# Design review: a minibinder against a Halobacteriales nucleotidyl transferase domain protein

The target is a polymerase nucleotidyl transferase domain-containing protein from unclassified Halobacteriales.

Target sequence: MNDRVIRRACEAIDDIAARHALAIERIVVFGSYTREDDDETSDLDVVVVSPDWADETDRYARPIPLLLKWPREELPVPDIVPLTPEEFERRSNEEHDIVRTAVRTGLTVEP

Starting binder sequence: PERAVRALKGIVDEYLSDEKRKAEALQMIKDFDEEFKHLPSDSATNQMPASRAIYDILVFIVKSAEAEAQ

Backbone model:
């Protein structure tokens, strides 16, 4: 587990979200960074949960503020799964869903 | 991805002034739109590739803006 990268990513998400009035309820980091299998070129896989995304019907648009301000020289390329709390609860309980896998195998960080 | 495309175009207009750089960014946005406009955004298989495609577009815009500032 690469604690430094995970901690910095969570800090970056919180900092950017605060500047955009985006409440962060939960962050789940999953994939290679939770296992230290390969951390040189691996993407950072992360679920981000915010109640403020309930009003954004285009889920592709949700992560844009985070992606625009992402500290690309300090952190790996991010792969963001942006969910509302309702979507997170539903998908965490669906078999074969990547969100359920992320919760079972990843690291959950709450603010 | 209609709202994502609109947001990306707004960022192009905000960050870039050079028409060649704008045209390159707009083409990247067009390619993203064509790839994802027929795919549901709530699919697990589509969300992560879309996030990466958007990130690549945003990096291009930011780097291009940095080059204009020099």
């Amino acid at each position: 587990m690469n604690d430094r990268v995970i901690r910095r990513a969570c800090e970056a998400i919180d900092d950017i979200a605060a500047r955009h009035a985006l409440a962060i309820e939960r962050i789940v980091v999953f994939g290679s960074y939770t296992r230290e299998d390969d951390d040189e070129t691996s993407d950072l896989d992360v679920v981000v949960v915010s109640p403020d995304w309930a009003d954004e019907t285009d889920r592709y648009a949700r992560p844009i503020p985070l992606l625009l301000k992402w500290p690309r020289e300090e952190l790996p390329v991010p792969d963001i799964v942006p969910l509302t709390p309702e979507e997170f609860e539903r998908r965490s309980n669906e078999e074969h869903d990547i969100v359920r896998t992320a919760v079972r195998t990843g690291l959950t960080v709450e603010p | 991805p209609e709202r994502a495309v609109r947001a990306l175009k707004g960022i192009v207009d905000e960050y870039l002034s050079d028409e060649k750089r704008k045209a390159e960014a707009l083409q990247m946005i067009k390619d993203f739109d064509e790839e994802f406009k027929h795919l549901p955004s709530d699919s697990a298989t589509n969300q992560m590739p879309a996030s990466r495609a958007i990130y690549d577009i945003l990096v291009f815009i930011v780097k291009s803006a940095e080059a204009e500032a020099q």

All structures and binding outcomes here are computed predictions, not measurements.

## Helix 1 and the target surface from Glu56 to Ile64

Round 1 applies A7V, L8K and D42L to the starting design, the initial reference, and predicted affinity is far lower. The binder's Leu8 lies against target Ile64 in the reference, so lysine plausibly puts a charge on a hydrophobic patch. The variant cannot be placed reliably, leaving its contacts unknown.

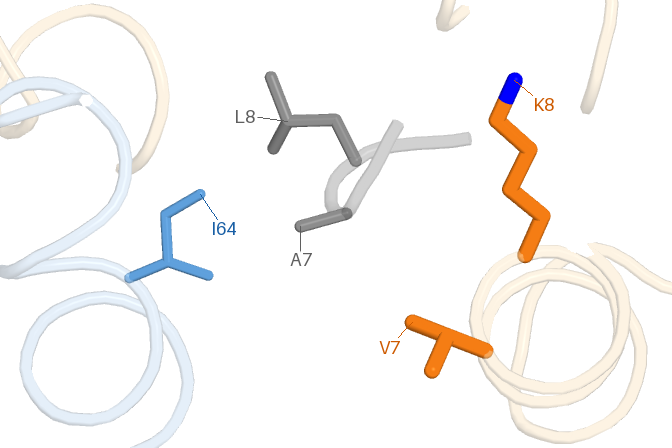
L8K and A7V near target Ile64, with the variant overlaid on the reference pose, old side chains gray, new ones orange and target residues blue. Throughout, dashed lines are the polar contacts of just the one model drawn; the text counts only contacts that most of the models share.

Round 2, with R3Y, L8Q and I54N, is predicted to be severely damaging, and again no dependable pose emerges. Tyrosine cannot reproduce Arg3's salt bridge to target Glu56. Polar amides also replace Leu8 and Ile54, which together cover target Tyr60, Ile64 and Leu67.

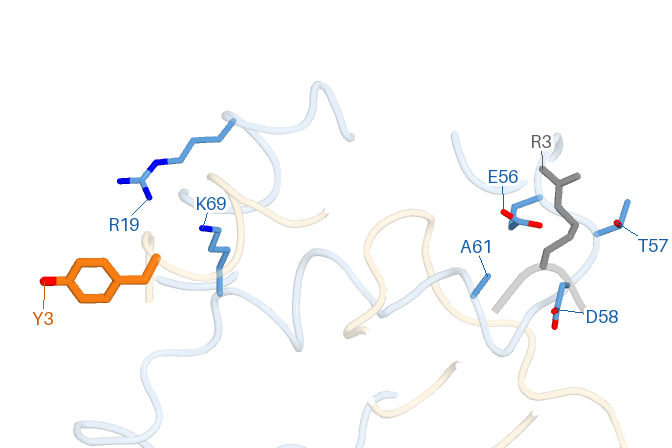
R3Y overlaid on the reference pose, near target Glu56, Thr57 and Asp58.

In round 3, A4F, S41W and V59D are predicted to be neutral. Phe4 extends to target Ile64, Trp41 reaches target Pro82, and Asp59 pairs with target Arg72. Losses elsewhere, including binder Ile54's contact with Ile64, may offset these gains. The reference stays.

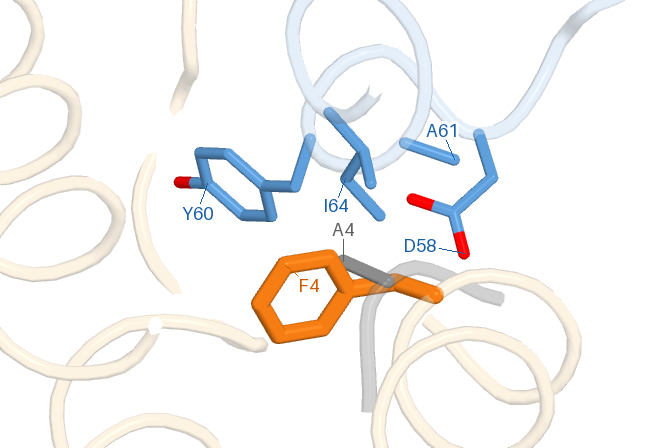
A4F beside target Asp58, Tyr60, Ala61 and Ile64.

Round 4 combines R3L, A44I and V59Q and is predicted to bind worse. Leu3 keeps the backbone hydrogen bond to target Asp58 but gives up the Glu56 salt bridge. That may outweigh Ile44's added contact with target Arg91 and Gln59's hydrogen bond to target Arg72.

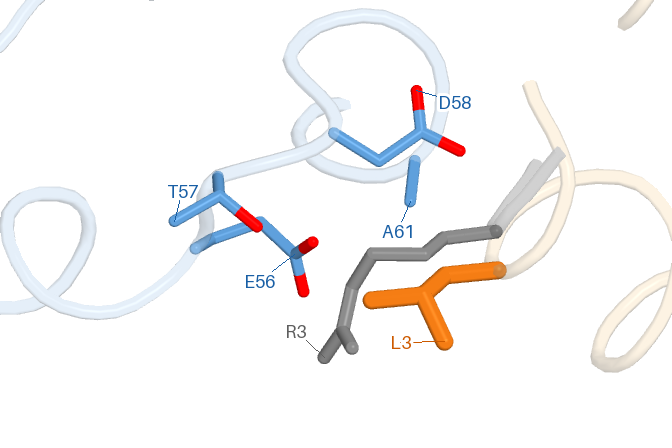
R3L with target Glu56, Thr57, Asp58 and Ala61.

Round 5 brings R3H, L8W and A44V, a set predicted to be deleterious. His3 offers target Glu56 a hydrogen bond in place of a salt bridge, while Trp8 and Val44 still meet target Ile64 and Ile98, respectively. Lost charge is again a candidate cause, as is tryptophan's bulk.

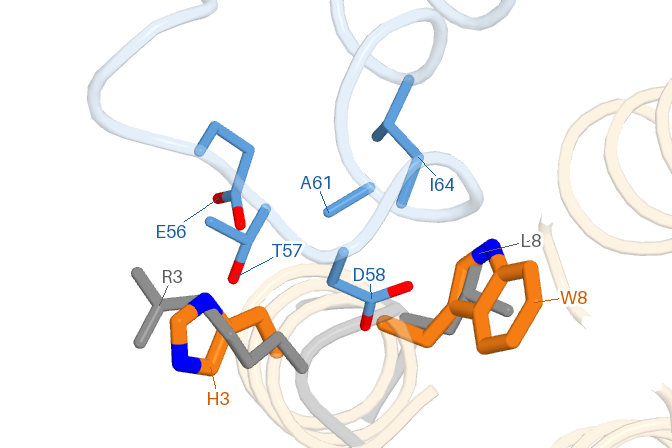
R3H and L8W near target Glu56, Asp58 and Ile64.

## Helix 3, the preceding loop and the target surface from Tyr60 to Arg72

Round 6 introduces L39K, Y55W and K63E, and predicted affinity is higher. Glu63 turns a likely repulsion from target Arg72 into a salt bridge. Trp55 keeps tyrosine's contacts with target Leu67, Trp70, Val77 and Pro78 and adds Arg72, while Lys39 gains a backbone hydrogen bond to target Tyr60. No single substitution can be credited, and all three enter the new reference.

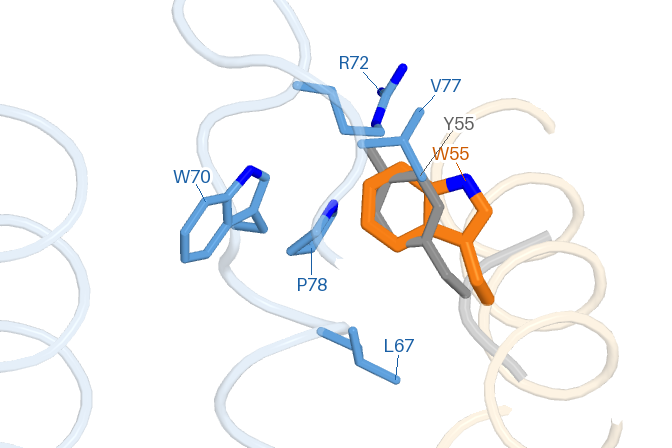
Y55W among target Leu67, Trp70, Arg72, Val77 and Pro78.

With R3Y, A50I and V59L, round 7 is predicted to bind far worse. Tyr3 stays against target Glu56 without the salt bridge, and Leu59 makes fuller contact with target Arg72. Ile50 puts a branched side chain where alanine meets target Tyr60. Crowding there could explain why nearby binder residues Ser41, Asp42 and Asn46 lose contacts.

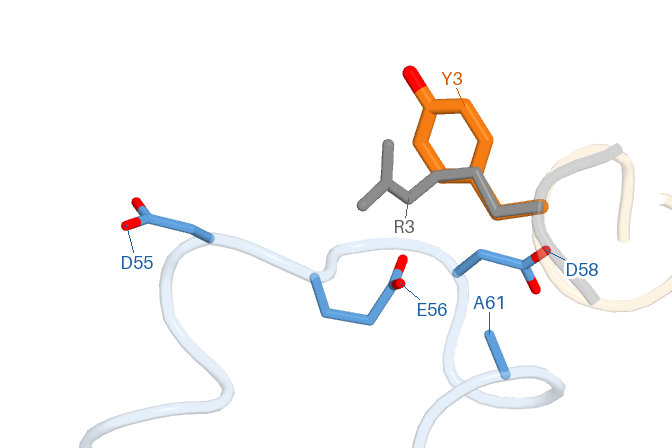
R3Y beside target Asp55, Glu56, Asp58 and Ala61.

Round 8 makes the substitutions E2R, N46V and L58I, which lower predicted affinity. Arg2 makes a backbone hydrogen bond to target Asp58, Val46 retains target Tyr60, and Ile58 retains target Leu67 and Leu68. These contacts do not explain the decline, though the binder's loop loses hydrogen bonds from Lys39 and Ser41.

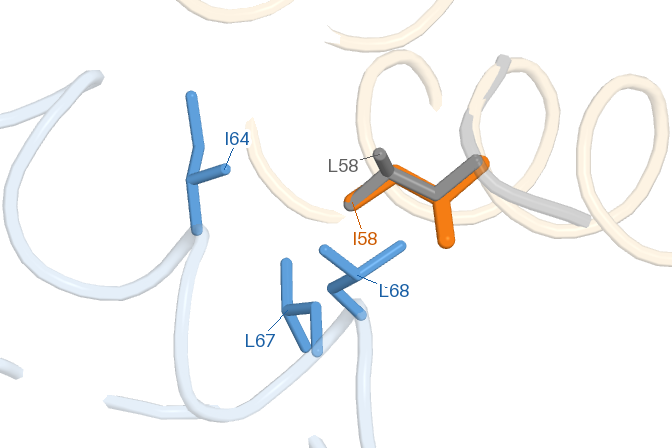
L58I with target Ile64, Leu67 and Leu68.

In round 9, D33E, Q47L and W55Y are predicted to be tolerated, with no clear gain, so the reference stands. Binder position 33 has no lasting target contact, while Leu47 settles against target Arg59, Tyr60 and Pro82. Tyr55 loses target Arg72, suggesting that tryptophan is either dispensable or compensated for here.

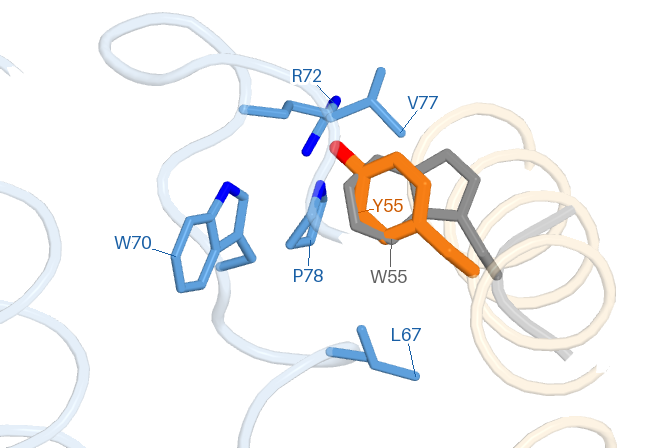
W55Y among target Leu67, Trp70, Arg72, Val77 and Pro78.

Round 10 tests M48R, I54F and L58W, together predicted to be strongly deleterious. Arg48 gains salt bridges to target Asp45 and Asp79, but Phe54 trades target Tyr60 for Leu67 and Leu68, and Trp58 loses Leu67. The binder's Ala4 also loses its contacts, so the larger rings may be prying helix 1 away.

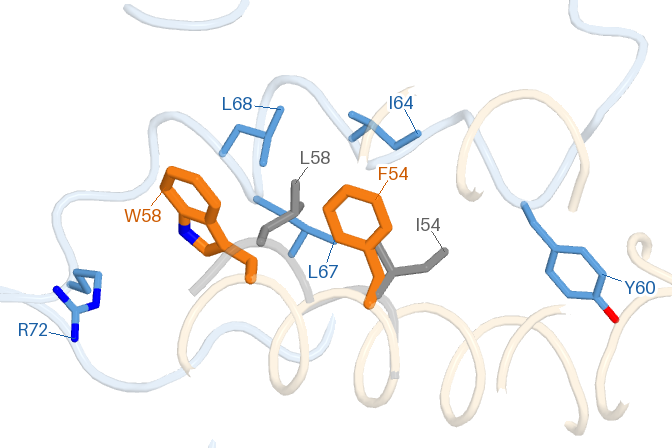
I54F and L58W near target Tyr60, Ile64, Leu67 and Leu68.

Round 11, with K20D, P49E and V62K, is predicted to be beneficial. Where Val62 only grazes target Leu68 and Arg72, Lys62 hydrogen bonds to the Leu68 backbone. The binder's Ser41 and Gln47 also gain hydrogen bonds, to target Arg59 and the Pro82 backbone respectively. Asp20 and Glu49 make no persistent target contact but could act indirectly. This variant becomes the reference.

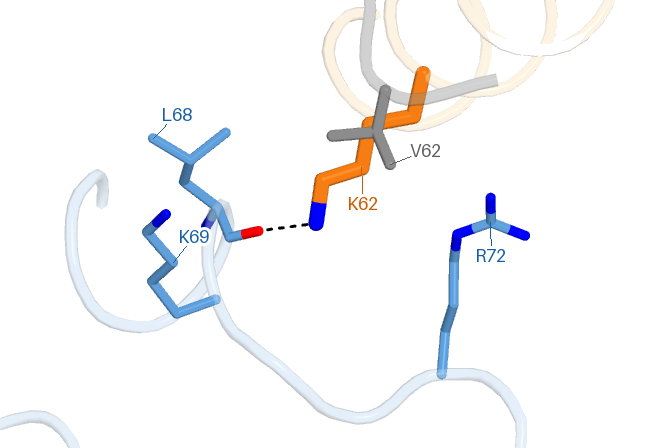
V62K beside target Leu68, Lys69 and Arg72.

## The surroundings of target Arg59 and Tyr60

Round 12 combines Y15W, F32L and Q47K, and predicted affinity is much lower. Gln47 rests against target Arg59 and Pro82 and bonds to the latter's backbone. Lysine forfeits this and puts a positive charge near Arg59, a plausible reason why the binder's loop also loses hydrogen bonds. Trp15 keeps target Leu68, and Leu32 loses only a marginal contact with target Tyr60.

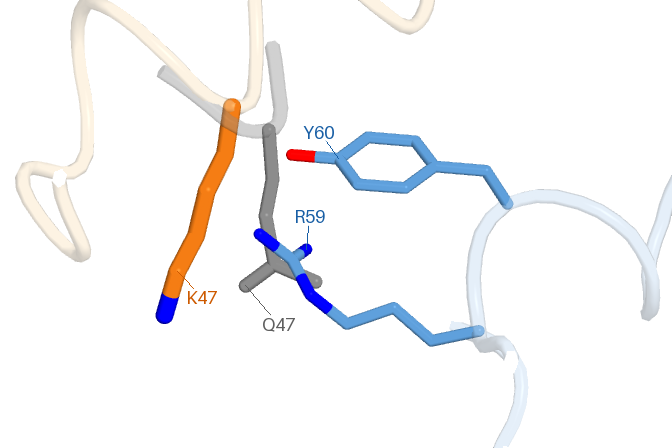
Q47K near target Arg59 and Tyr60, with the reference binder overlaid on the new pose.

For round 13, L8Q, A44R and Q47R are predicted to be damaging. Arg47 contacts target Arg59 and Tyr60 but loses the Pro82 hydrogen bond, and is probably repelled by target Arg59 and Arg91. Gln8 largely surrenders leucine's contact with target Ile64, while Arg44 stays against target Ile98.

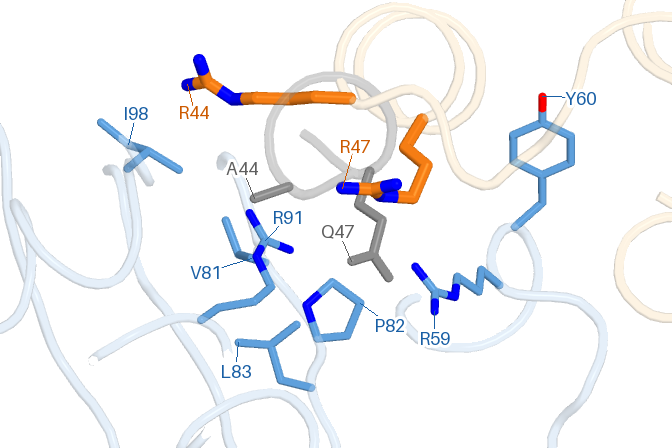
Q47R and A44R with target Arg59, Tyr60, Pro82, Arg91 and Ile98.

Round 14 tries R3K, F36Y and K39V, leaving predicted affinity about level and the reference unchanged. Lys3 preserves the salt bridge to target Glu56 and adds a hydrogen bond to Thr57, supporting the idea that charge matters here. Tyr36 still touches target Tyr60, and Val39 still bonds to it through the backbone, which needs no lysine side chain.

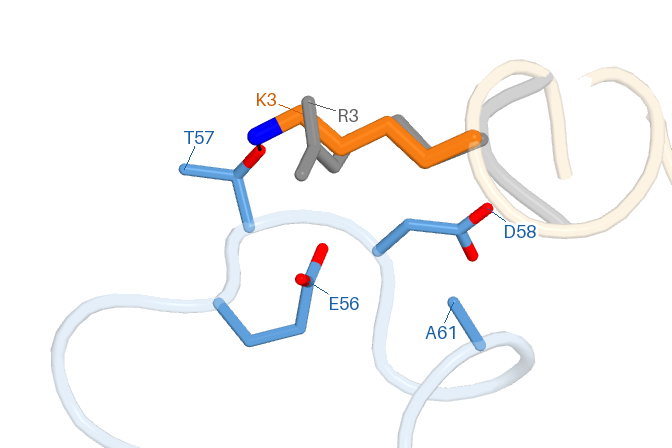
R3K beside target Glu56, Thr57, Asp58 and Ala61.

Round 15, carrying A4L, P40Q and Q47K, is predicted to bind far worse. Lys47 sits near the like charges of target Arg59 and Arg91, and Gln40 loses proline's backbone hydrogen bond to target Tyr60. Leu4 reaches target Ile64, but binder Glu2 and Arg3 lose their bonds to target Asp58. Repulsion is a likely contributor, though not isolated.

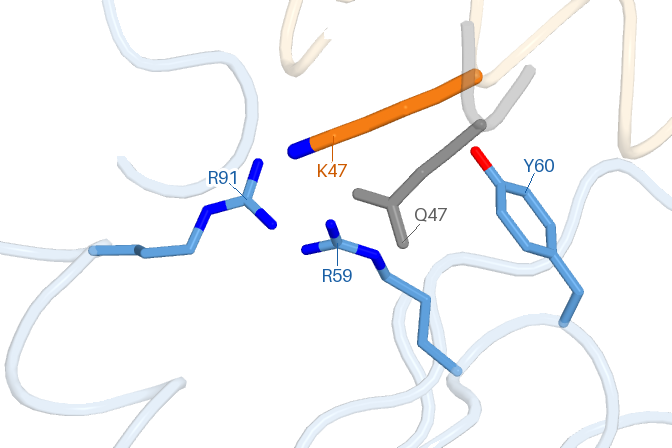
Q47K near target Arg59, Tyr60 and Arg91, with the reference binder overlaid on the new pose.

In round 16, E2R, F36S and I54V are predicted to be deleterious. Each position keeps its target partners: Asp58 for Arg2, Tyr60 for Ser36, and Ile64 and Leu67 for Val54. However, binder Lys39, Pro40 and Ser41 lose hydrogen bonds, perhaps because serine supports the loop less well than an aromatic ring.

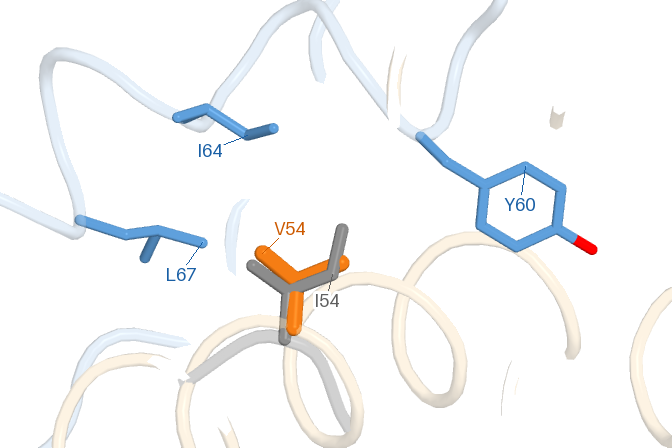
I54V with target Tyr60, Ile64 and Leu67.

## The whole interface

The best design is the round 11 variant, which carries K20D, L39K, P49E, Y55W, V62K and K63E and is predicted to bind far better than the start.

Final binder sequence: PERAVRALKGIVDEYLSDEDRKAEALQMIKDFDEEFKHKPSDSATNQMEASRAIWDILVFIKESAEAEAQ

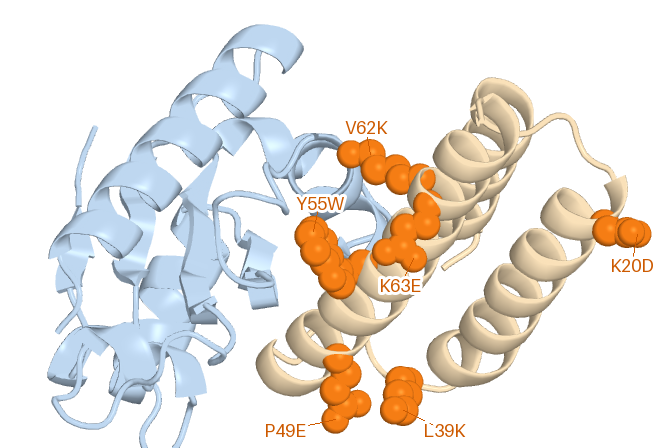
The final complex, with the target pale blue, the binder pale orange and side chains that differ from the start as orange spheres.

Because substitutions come in groups, preferences at single positions are inferences. The predictions favor medium-sized aliphatic side chains at binder positions 8, 54 and 58, covering target Ile64, Leu67 and Leu68. Leu8, Ile54 and Leu58 fare best, and even conservative replacements appear only in poorer variants. Binder position 55 accommodates tryptophan or tyrosine beside target Trp70. Around target Tyr60, the predictions favor an aromatic residue at 36, a small one at 50, and intact backbone hydrogen bonds from loop positions 39 and 40.

At the polar edges, they favor arginine or lysine at binder position 3 for target Glu56, and an uncharged residue at 47, either glutamine or leucine. Lys62, which reaches the target's Leu68 backbone, is worth keeping. Acidic residues appear to suit the area near target Arg72, although in the final design Glu66 makes that salt bridge and Glu63 does not.

The predictions disfavor positive charge at binder position 47, loss of positive charge at 3, and polar or oversized side chains at 8, 54 and 58. New contacts alone are a poor guide, since several variants gain them while losing hydrogen bonds elsewhere and are predicted to bind worse.